Q: The target is a putative Fis-like DNA-binding protein from Pseudomonadota.

Target sequence: MSECSASPDSTLNGDVKQALLRYFDSLEGQDPINLYNMFLGEVERPLLEFVMAHTRGNQSHAAAILGLNRATLRKKLKLYQLL

Starting antibody Fv, with heavy (HC) and light (LC) chains each numbered sequentially: VH: QVQLPESGPRLVKPSETLSLTCSVSGESNIAGIYYFTWIRQHPGKGLEWIGNILRSGIAFYSPSLKTRLTISIDTSKNQFYLRLNSATAADTAVYYCARIVFLISEDSDYSKQTVVWGQGTTVTVSS VL: DIVMTQSPLSLPVTPGEPASISCRSSQSPLYSGGDISVDWYLQKPGQSPQLLIYLNSNRASGVPDRFSGSGSGTYFTLKISRVEAEDVGVYYCMQYLQRRYTFGQGTKVEIK

A: All structures and binding outcomes here are a model's predictions, not laboratory measurements.

Q: The first design combines LC G33K, D39G and Y96A. G33 grazes target N58 and H61, D39 forms a salt bridge with target R56, and Y96 rests against that arginine. What happens?

A: It is predicted to bind worse, with no reliable pose. Stripping both a countercharge and an aromatic neighbor from R56 is a plausible cause, though the new lysine may contribute. The starting antibody remains the template.

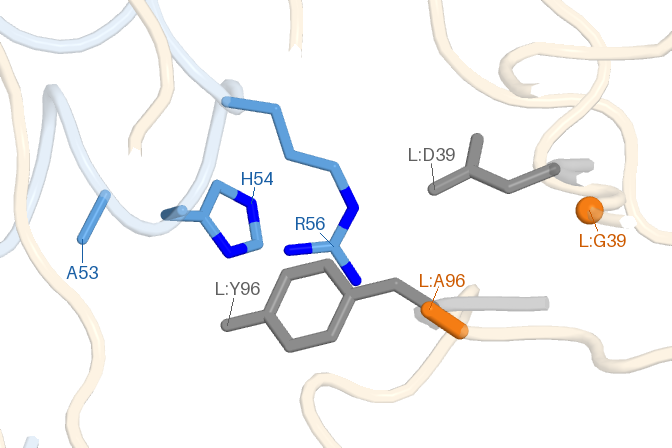
LC Y96A and D39G near target A53, H54 and R56, with old side chains gray, new ones orange and target residues blue. Here and below, any dashes link polar atoms that lie close in one sampled model; only those that persist from model to model count as bonds in the text.

Q: What about HC L54N and E106I? L54 lies against target E49 and A53, while E106 touches target K78 and L83 and hydrogen-bonds to R74 through its backbone.

A: The pair is predicted to destabilize the complex greatly and is dropped. No dependable pose emerges, but asparagine probably suits a nonpolar contact poorly, and isoleucine removes a negative charge near basic residues.

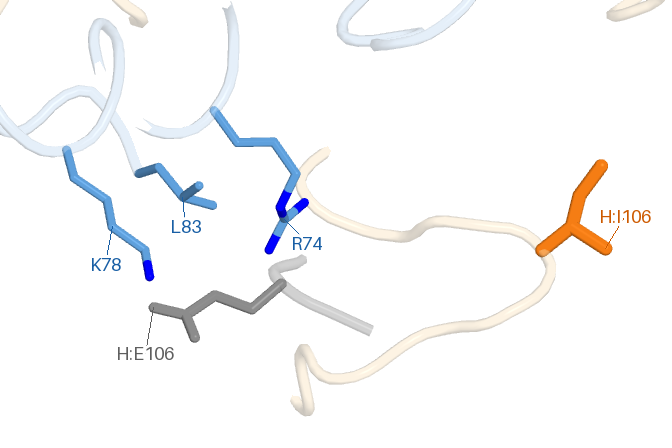
HC E106I, overlaid on the template's pose, beside target R74, K78 and L83.

Q: Next come HC D107E, HC S111T and LC R99S. D107 brushes target R74, S111 touches target G57 and hydrogen-bonds to the R56 backbone, and R99 leans on target F50.

A: Predicted binding is about the same, so the template stays. E107 has no lasting contact, T111 shifts its hydrogen bond to the G57 backbone, and S99 only skims target A53 and H54. The original side chains appear dispensable.

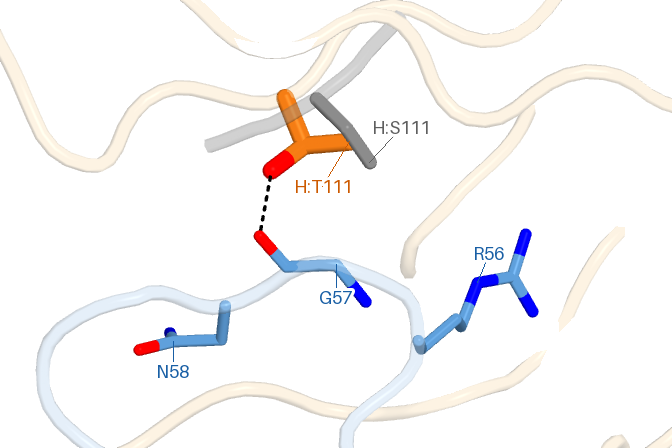
HC S111T with target R56, G57 and N58.

Q: And HC I104F with LC D39I? I104 sits against target M52, Q59 and L83, and D39 pairs with target R56.

A: This design is predicted to bind far worse, lacks a credible pose and is discarded. Phenylalanine may be too bulky there, and isoleucine cannot balance the arginine's charge. Either could be responsible.

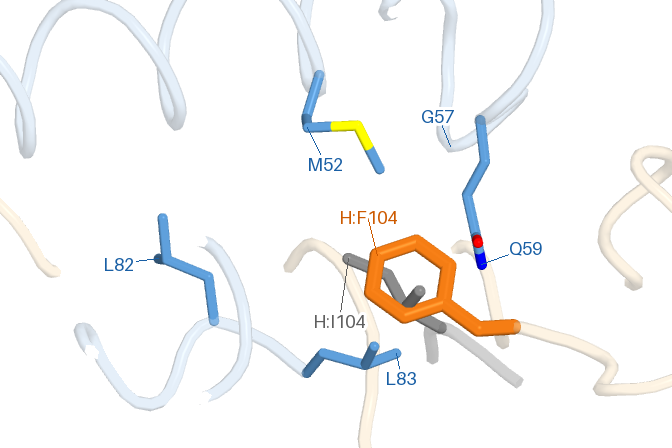
HC I104F among target M52, G57, Q59, L82 and L83.

Q: HC A31 touches target L83, and LC Y96 touches target R56. How do HC A31W and LC Y96M fare?

A: They leave predicted stability essentially unchanged and are not kept. W31 reaches target Q81 as well as L83, and M96 still lies against R56, so that contact apparently needs no aromatic ring.

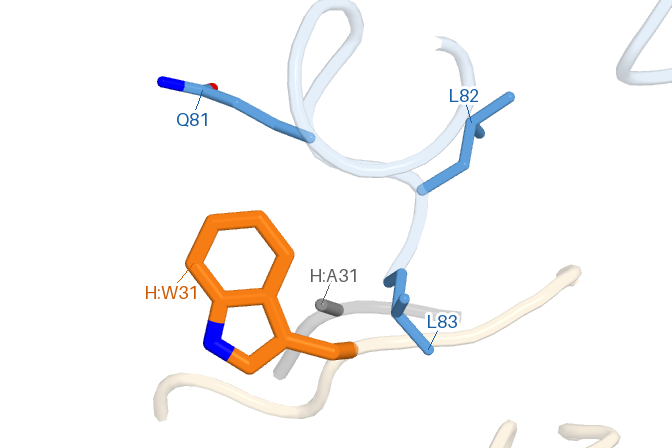
HC A31W beside target Q81, L82 and L83.

Q: What of HC I104L and LC R99L, where the old residues meet target M52, Q59 and L83, and target F50, respectively?

A: Together they are predicted to stabilize the complex, and this becomes the template. L104 contacts M52 and G57, while L99 covers F50, A53 and H54 on the target. HC G32 gains a backbone hydrogen bond with target L82, although HC S105 and E106 lose theirs to target R74. Leucine probably fits these largely nonpolar surfaces well, but the credit cannot be divided.

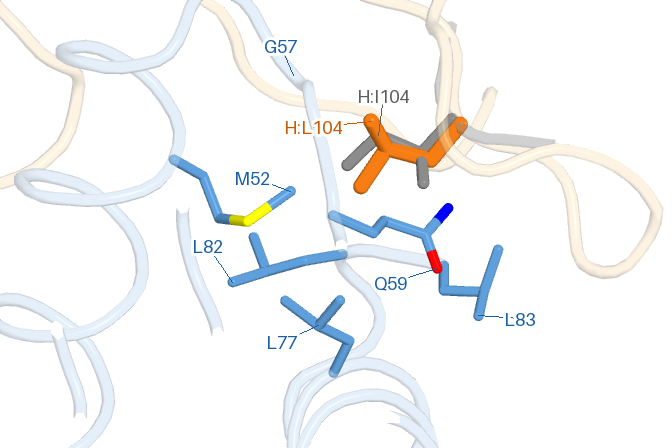
HC I104L near target M52, G57, Q59 and L77.

Q: Now take HC I33Y, R55Y, L104H and E106Q. On the target, I33 contacts M52, A53 and L82, R55's backbone hydrogen-bonds to E49, and L104 meets M52 and G57. E106 touches L83 and forms a salt bridge with K78.

A: Much worse binding is predicted, so the template stands. Y33 keeps only M52, Y55 retains the backbone bond, and H104 hydrogen-bonds to Q59 and touches L83. Q106 merely grazes target R70 and R74. Reduced hydrophobic packing and the missing salt bridge are likely costs.

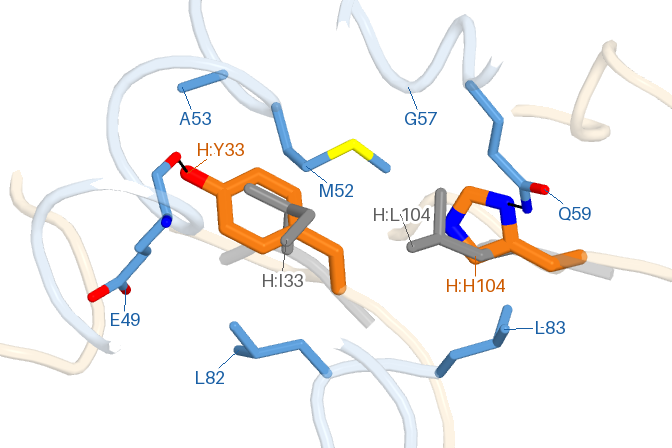
HC I33Y and L104H with target M52, A53, Q59, L82 and L83.

Q: What do HC S56N and LC Y96W do? S56 touches target P46 and hydrogen-bonds to E49 through side chain and backbone. Y96 contacts target R56 and hydrogen-bonds to the A53 backbone.

A: They are predicted to destabilize the complex and are set aside. N56 still bonds to E49 but loses its backbone bond and P46, while HC L54 and R55 also lose E49. W96 keeps only R56. The larger residues may nudge the loops out of position.

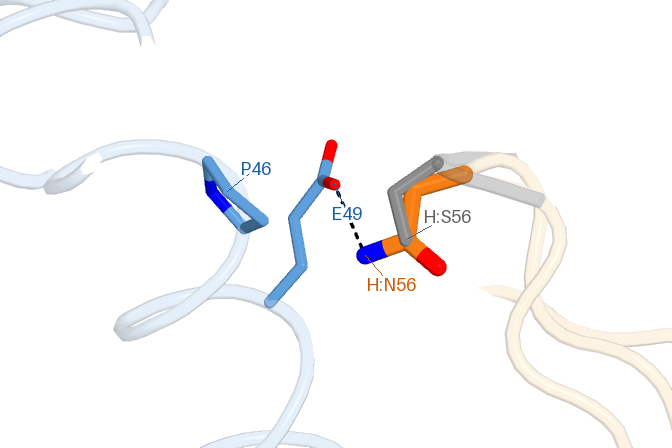
HC S56N with target P46 and E49.

Q: Consider HC S108G, HC Y110F and LC Y96F. S108's backbone bonds to target Q59, Y110 skims target G57 and N58, and Y96 engages target A53 and R56.

A: Predicted binding holds roughly level, and the template is unchanged. G108's backbone bonds to Q59 and target R70, F110 makes no persistent contact, and F96 stays on R56 without the A53 bond. The removed hydroxyls seem to matter little.

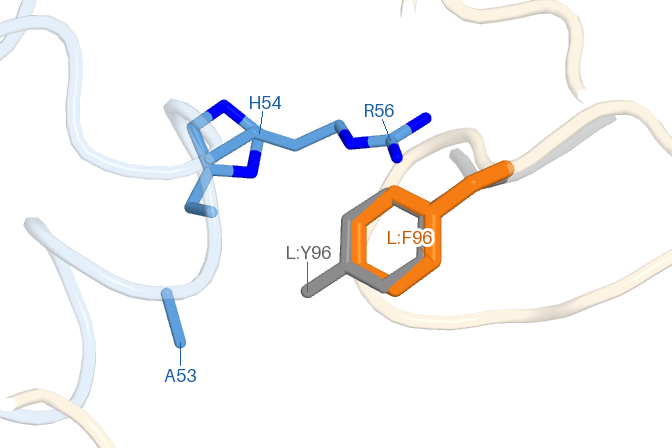
LC Y96F near target A53, H54 and R56.

Q: How about HC L54F, F102Q and E106Q with LC D39R? On the target, L54 contacts E49, F50 and A53, and F102 contacts A53 and R56. E106 pairs with K78, and D39 with R56.

A: The complex is predicted to be strongly destabilized, with no trustworthy pose, so none carries forward. An arginine facing R56 should repel it, and glutamine cannot form the K78 salt bridge, though the other mutations may also hurt.

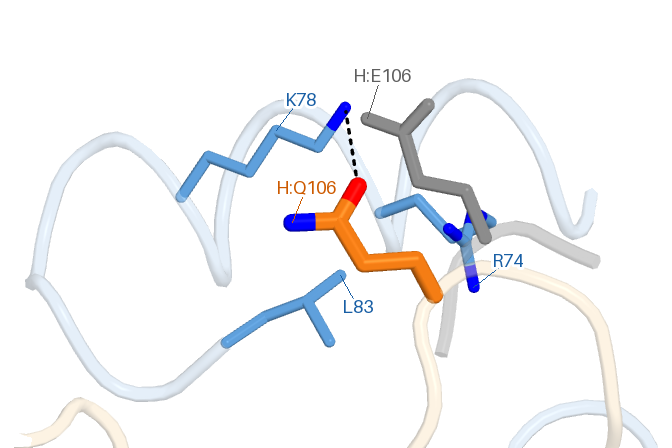
HC E106Q beside target R74, K78 and L83.

Q: Then there are HC A31P, S111A and T114E. A31 touches target L82 and L83, S111 touches target G57 and bonds to the R56 backbone, and T114 has no regular contact.

A: This design is predicted to bind better and takes over as the template. P31 keeps both leucines, A111 keeps G57 without the hydrogen bond, and E114 stays off the target. HC L104 gains target L77, while HC S56 loses target P46. Proline may stiffen its loop, but the contacts do not clearly explain the gain.

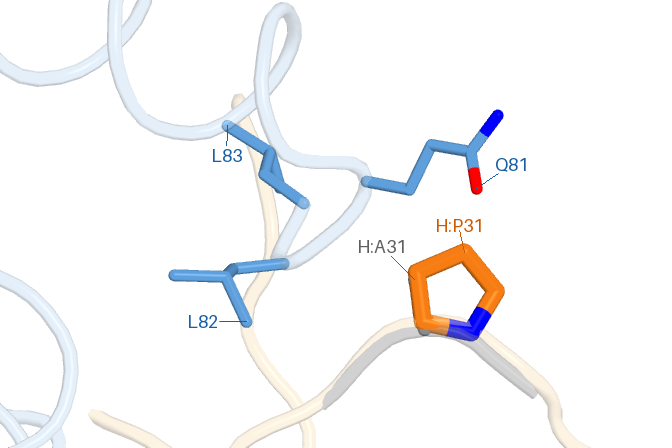
HC A31P with target Q81, L82 and L83.

Q: What follows from LC V38L and Q98G? V38 is at the fringe of target R56, and Q98 rests on target H54.

A: There is no appreciable change in predicted binding, and the template remains. L38 and G98 only brush those same residues, suggesting that the glutamine's contact adds little.

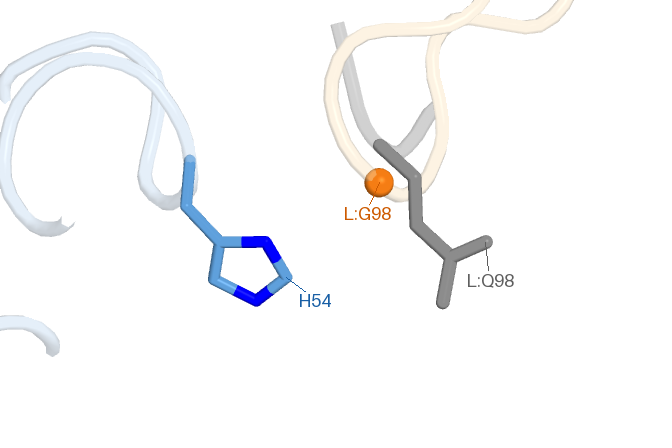
LC Q98G next to target H54.

Q: HC G32 makes a backbone hydrogen bond with target L82, and HC I33 nestles against target E49, M52, A53 and L82. What about G32W and I33R?

A: Binding is predicted to be worse, so both are dropped. W32 touches target Q81 and L82 without the backbone bond, R33 hardly reaches L82, and HC P31 loses its contacts. Bulk and charge probably displace this loop from a hydrophobic patch.

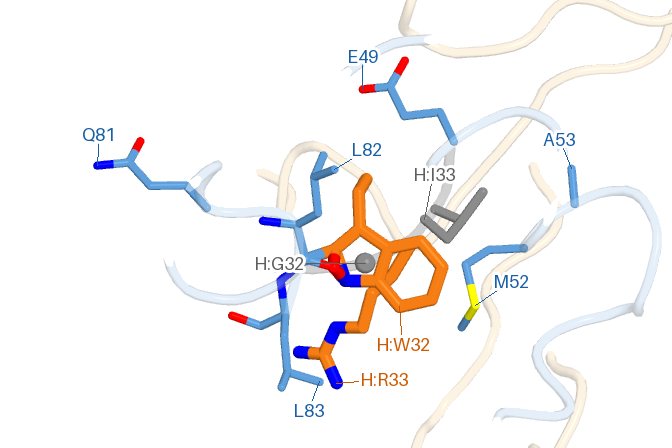
HC G32W and I33R near target M52, A53, Q81 and L82.

Q: And HC Y110H with LC Y31D? Y110 lies on target N58, while Y31 contacts target T55 and H61 and bonds to the H54 backbone.

A: Predicted stability is much the same, leaving the template in place. H110 hydrogen-bonds to N58, and D31 keeps only H61. LC G33 gains a backbone bond to H61, while LC S37 loses its bond to target R56. Gains and losses may cancel.

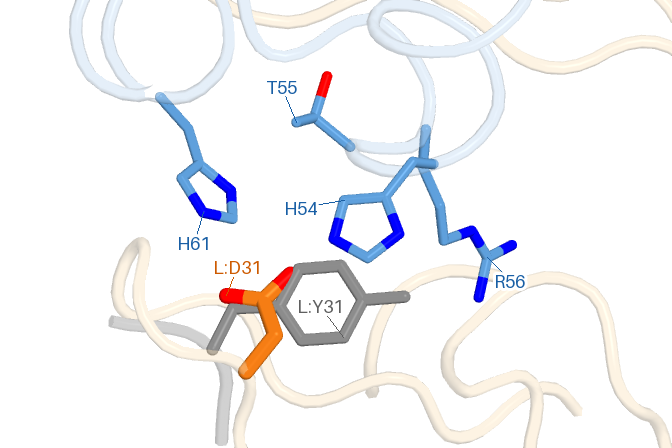
LC Y31D with target H54, T55, R56 and H61.

Q: What happens with HC Y35L and F102W plus LC Q98G and Y101M? F102 contacts target A53 and R56, Q98 touches target H54, and neither tyrosine has a stable contact.

A: The combination is predicted to stabilize the complex and becomes the template. W102 keeps A53 and R56, G98 just skims H54, and L35 and M101 remain off the target. HC S56 regains target P46. Tryptophan's broader ring may cover the arginine better, but no design isolates it, and indirect effects are possible.

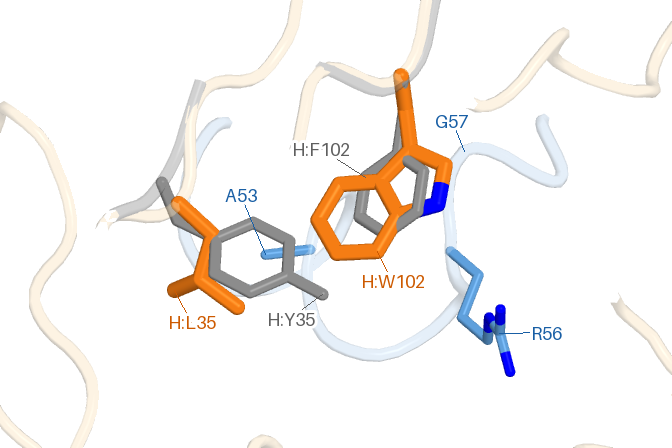
HC F102W and Y35L near target A53, R56 and G57.

Q: Which design is best overall?

A: That one, which is predicted to bind far better than the start, with a confidently modelled interface. It carries HC A31P, Y35L, F102W, I104L, S111A and T114E, and LC Q98G, R99L and Y101M.

Final sequence: VH: QVQLPESGPRLVKPSETLSLTCSVSGESNIPGIYLFTWIRQHPGKGLEWIGNILRSGIAFYSPSLKTRLTISIDTSKNQFYLRLNSATAADTAVYYCARIVWLLSEDSDYAKQEVVWGQGTTVTVSS VL: DIVMTQSPLSLPVTPGEPASISCRSSQSPLYSGGDISVDWYLQKPGQSPQLLIYLNSNRASGVPDRFSGSGSGTYFTLKISRVEAEDVGVYYCMQYLGLRMTFGQGTKVEIK

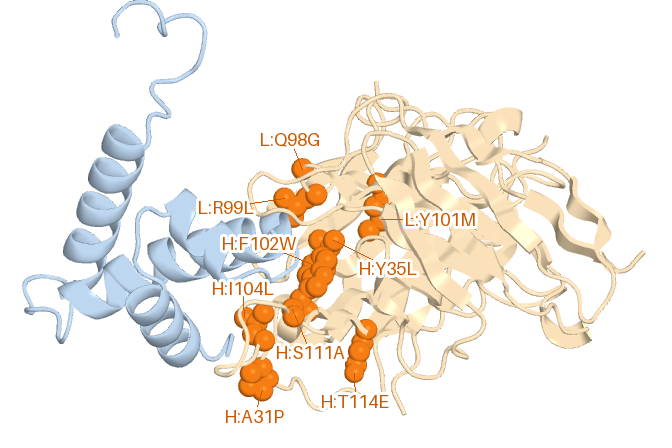
The final complex, with the target pale blue, the binder pale orange and side chains that differ from the start as orange spheres.

Q: What does this target want from a binder?

A: The predictions favor enclosing target R56 with an acid at LC 39, an aromatic ring at HC 102 and a sizeable side chain at LC 96, where tyrosine, phenylalanine and methionine all appear acceptable. They favor aliphatic residues at HC 33, HC 54, HC 104 and LC 99 against target F50, M52, A53 and L82. The best design also has HC E106 and D109 pairing with target K78, R70 and R74, and small HC G32 and S56 bonding to target L82 and E49.

Designs that replace LC D39 or HC E106, or put rings or polar groups at HC 33, 54 or 104, are all predicted to bind worse. Those mutations always come with others, so they are changes to avoid rather than individually proven causes.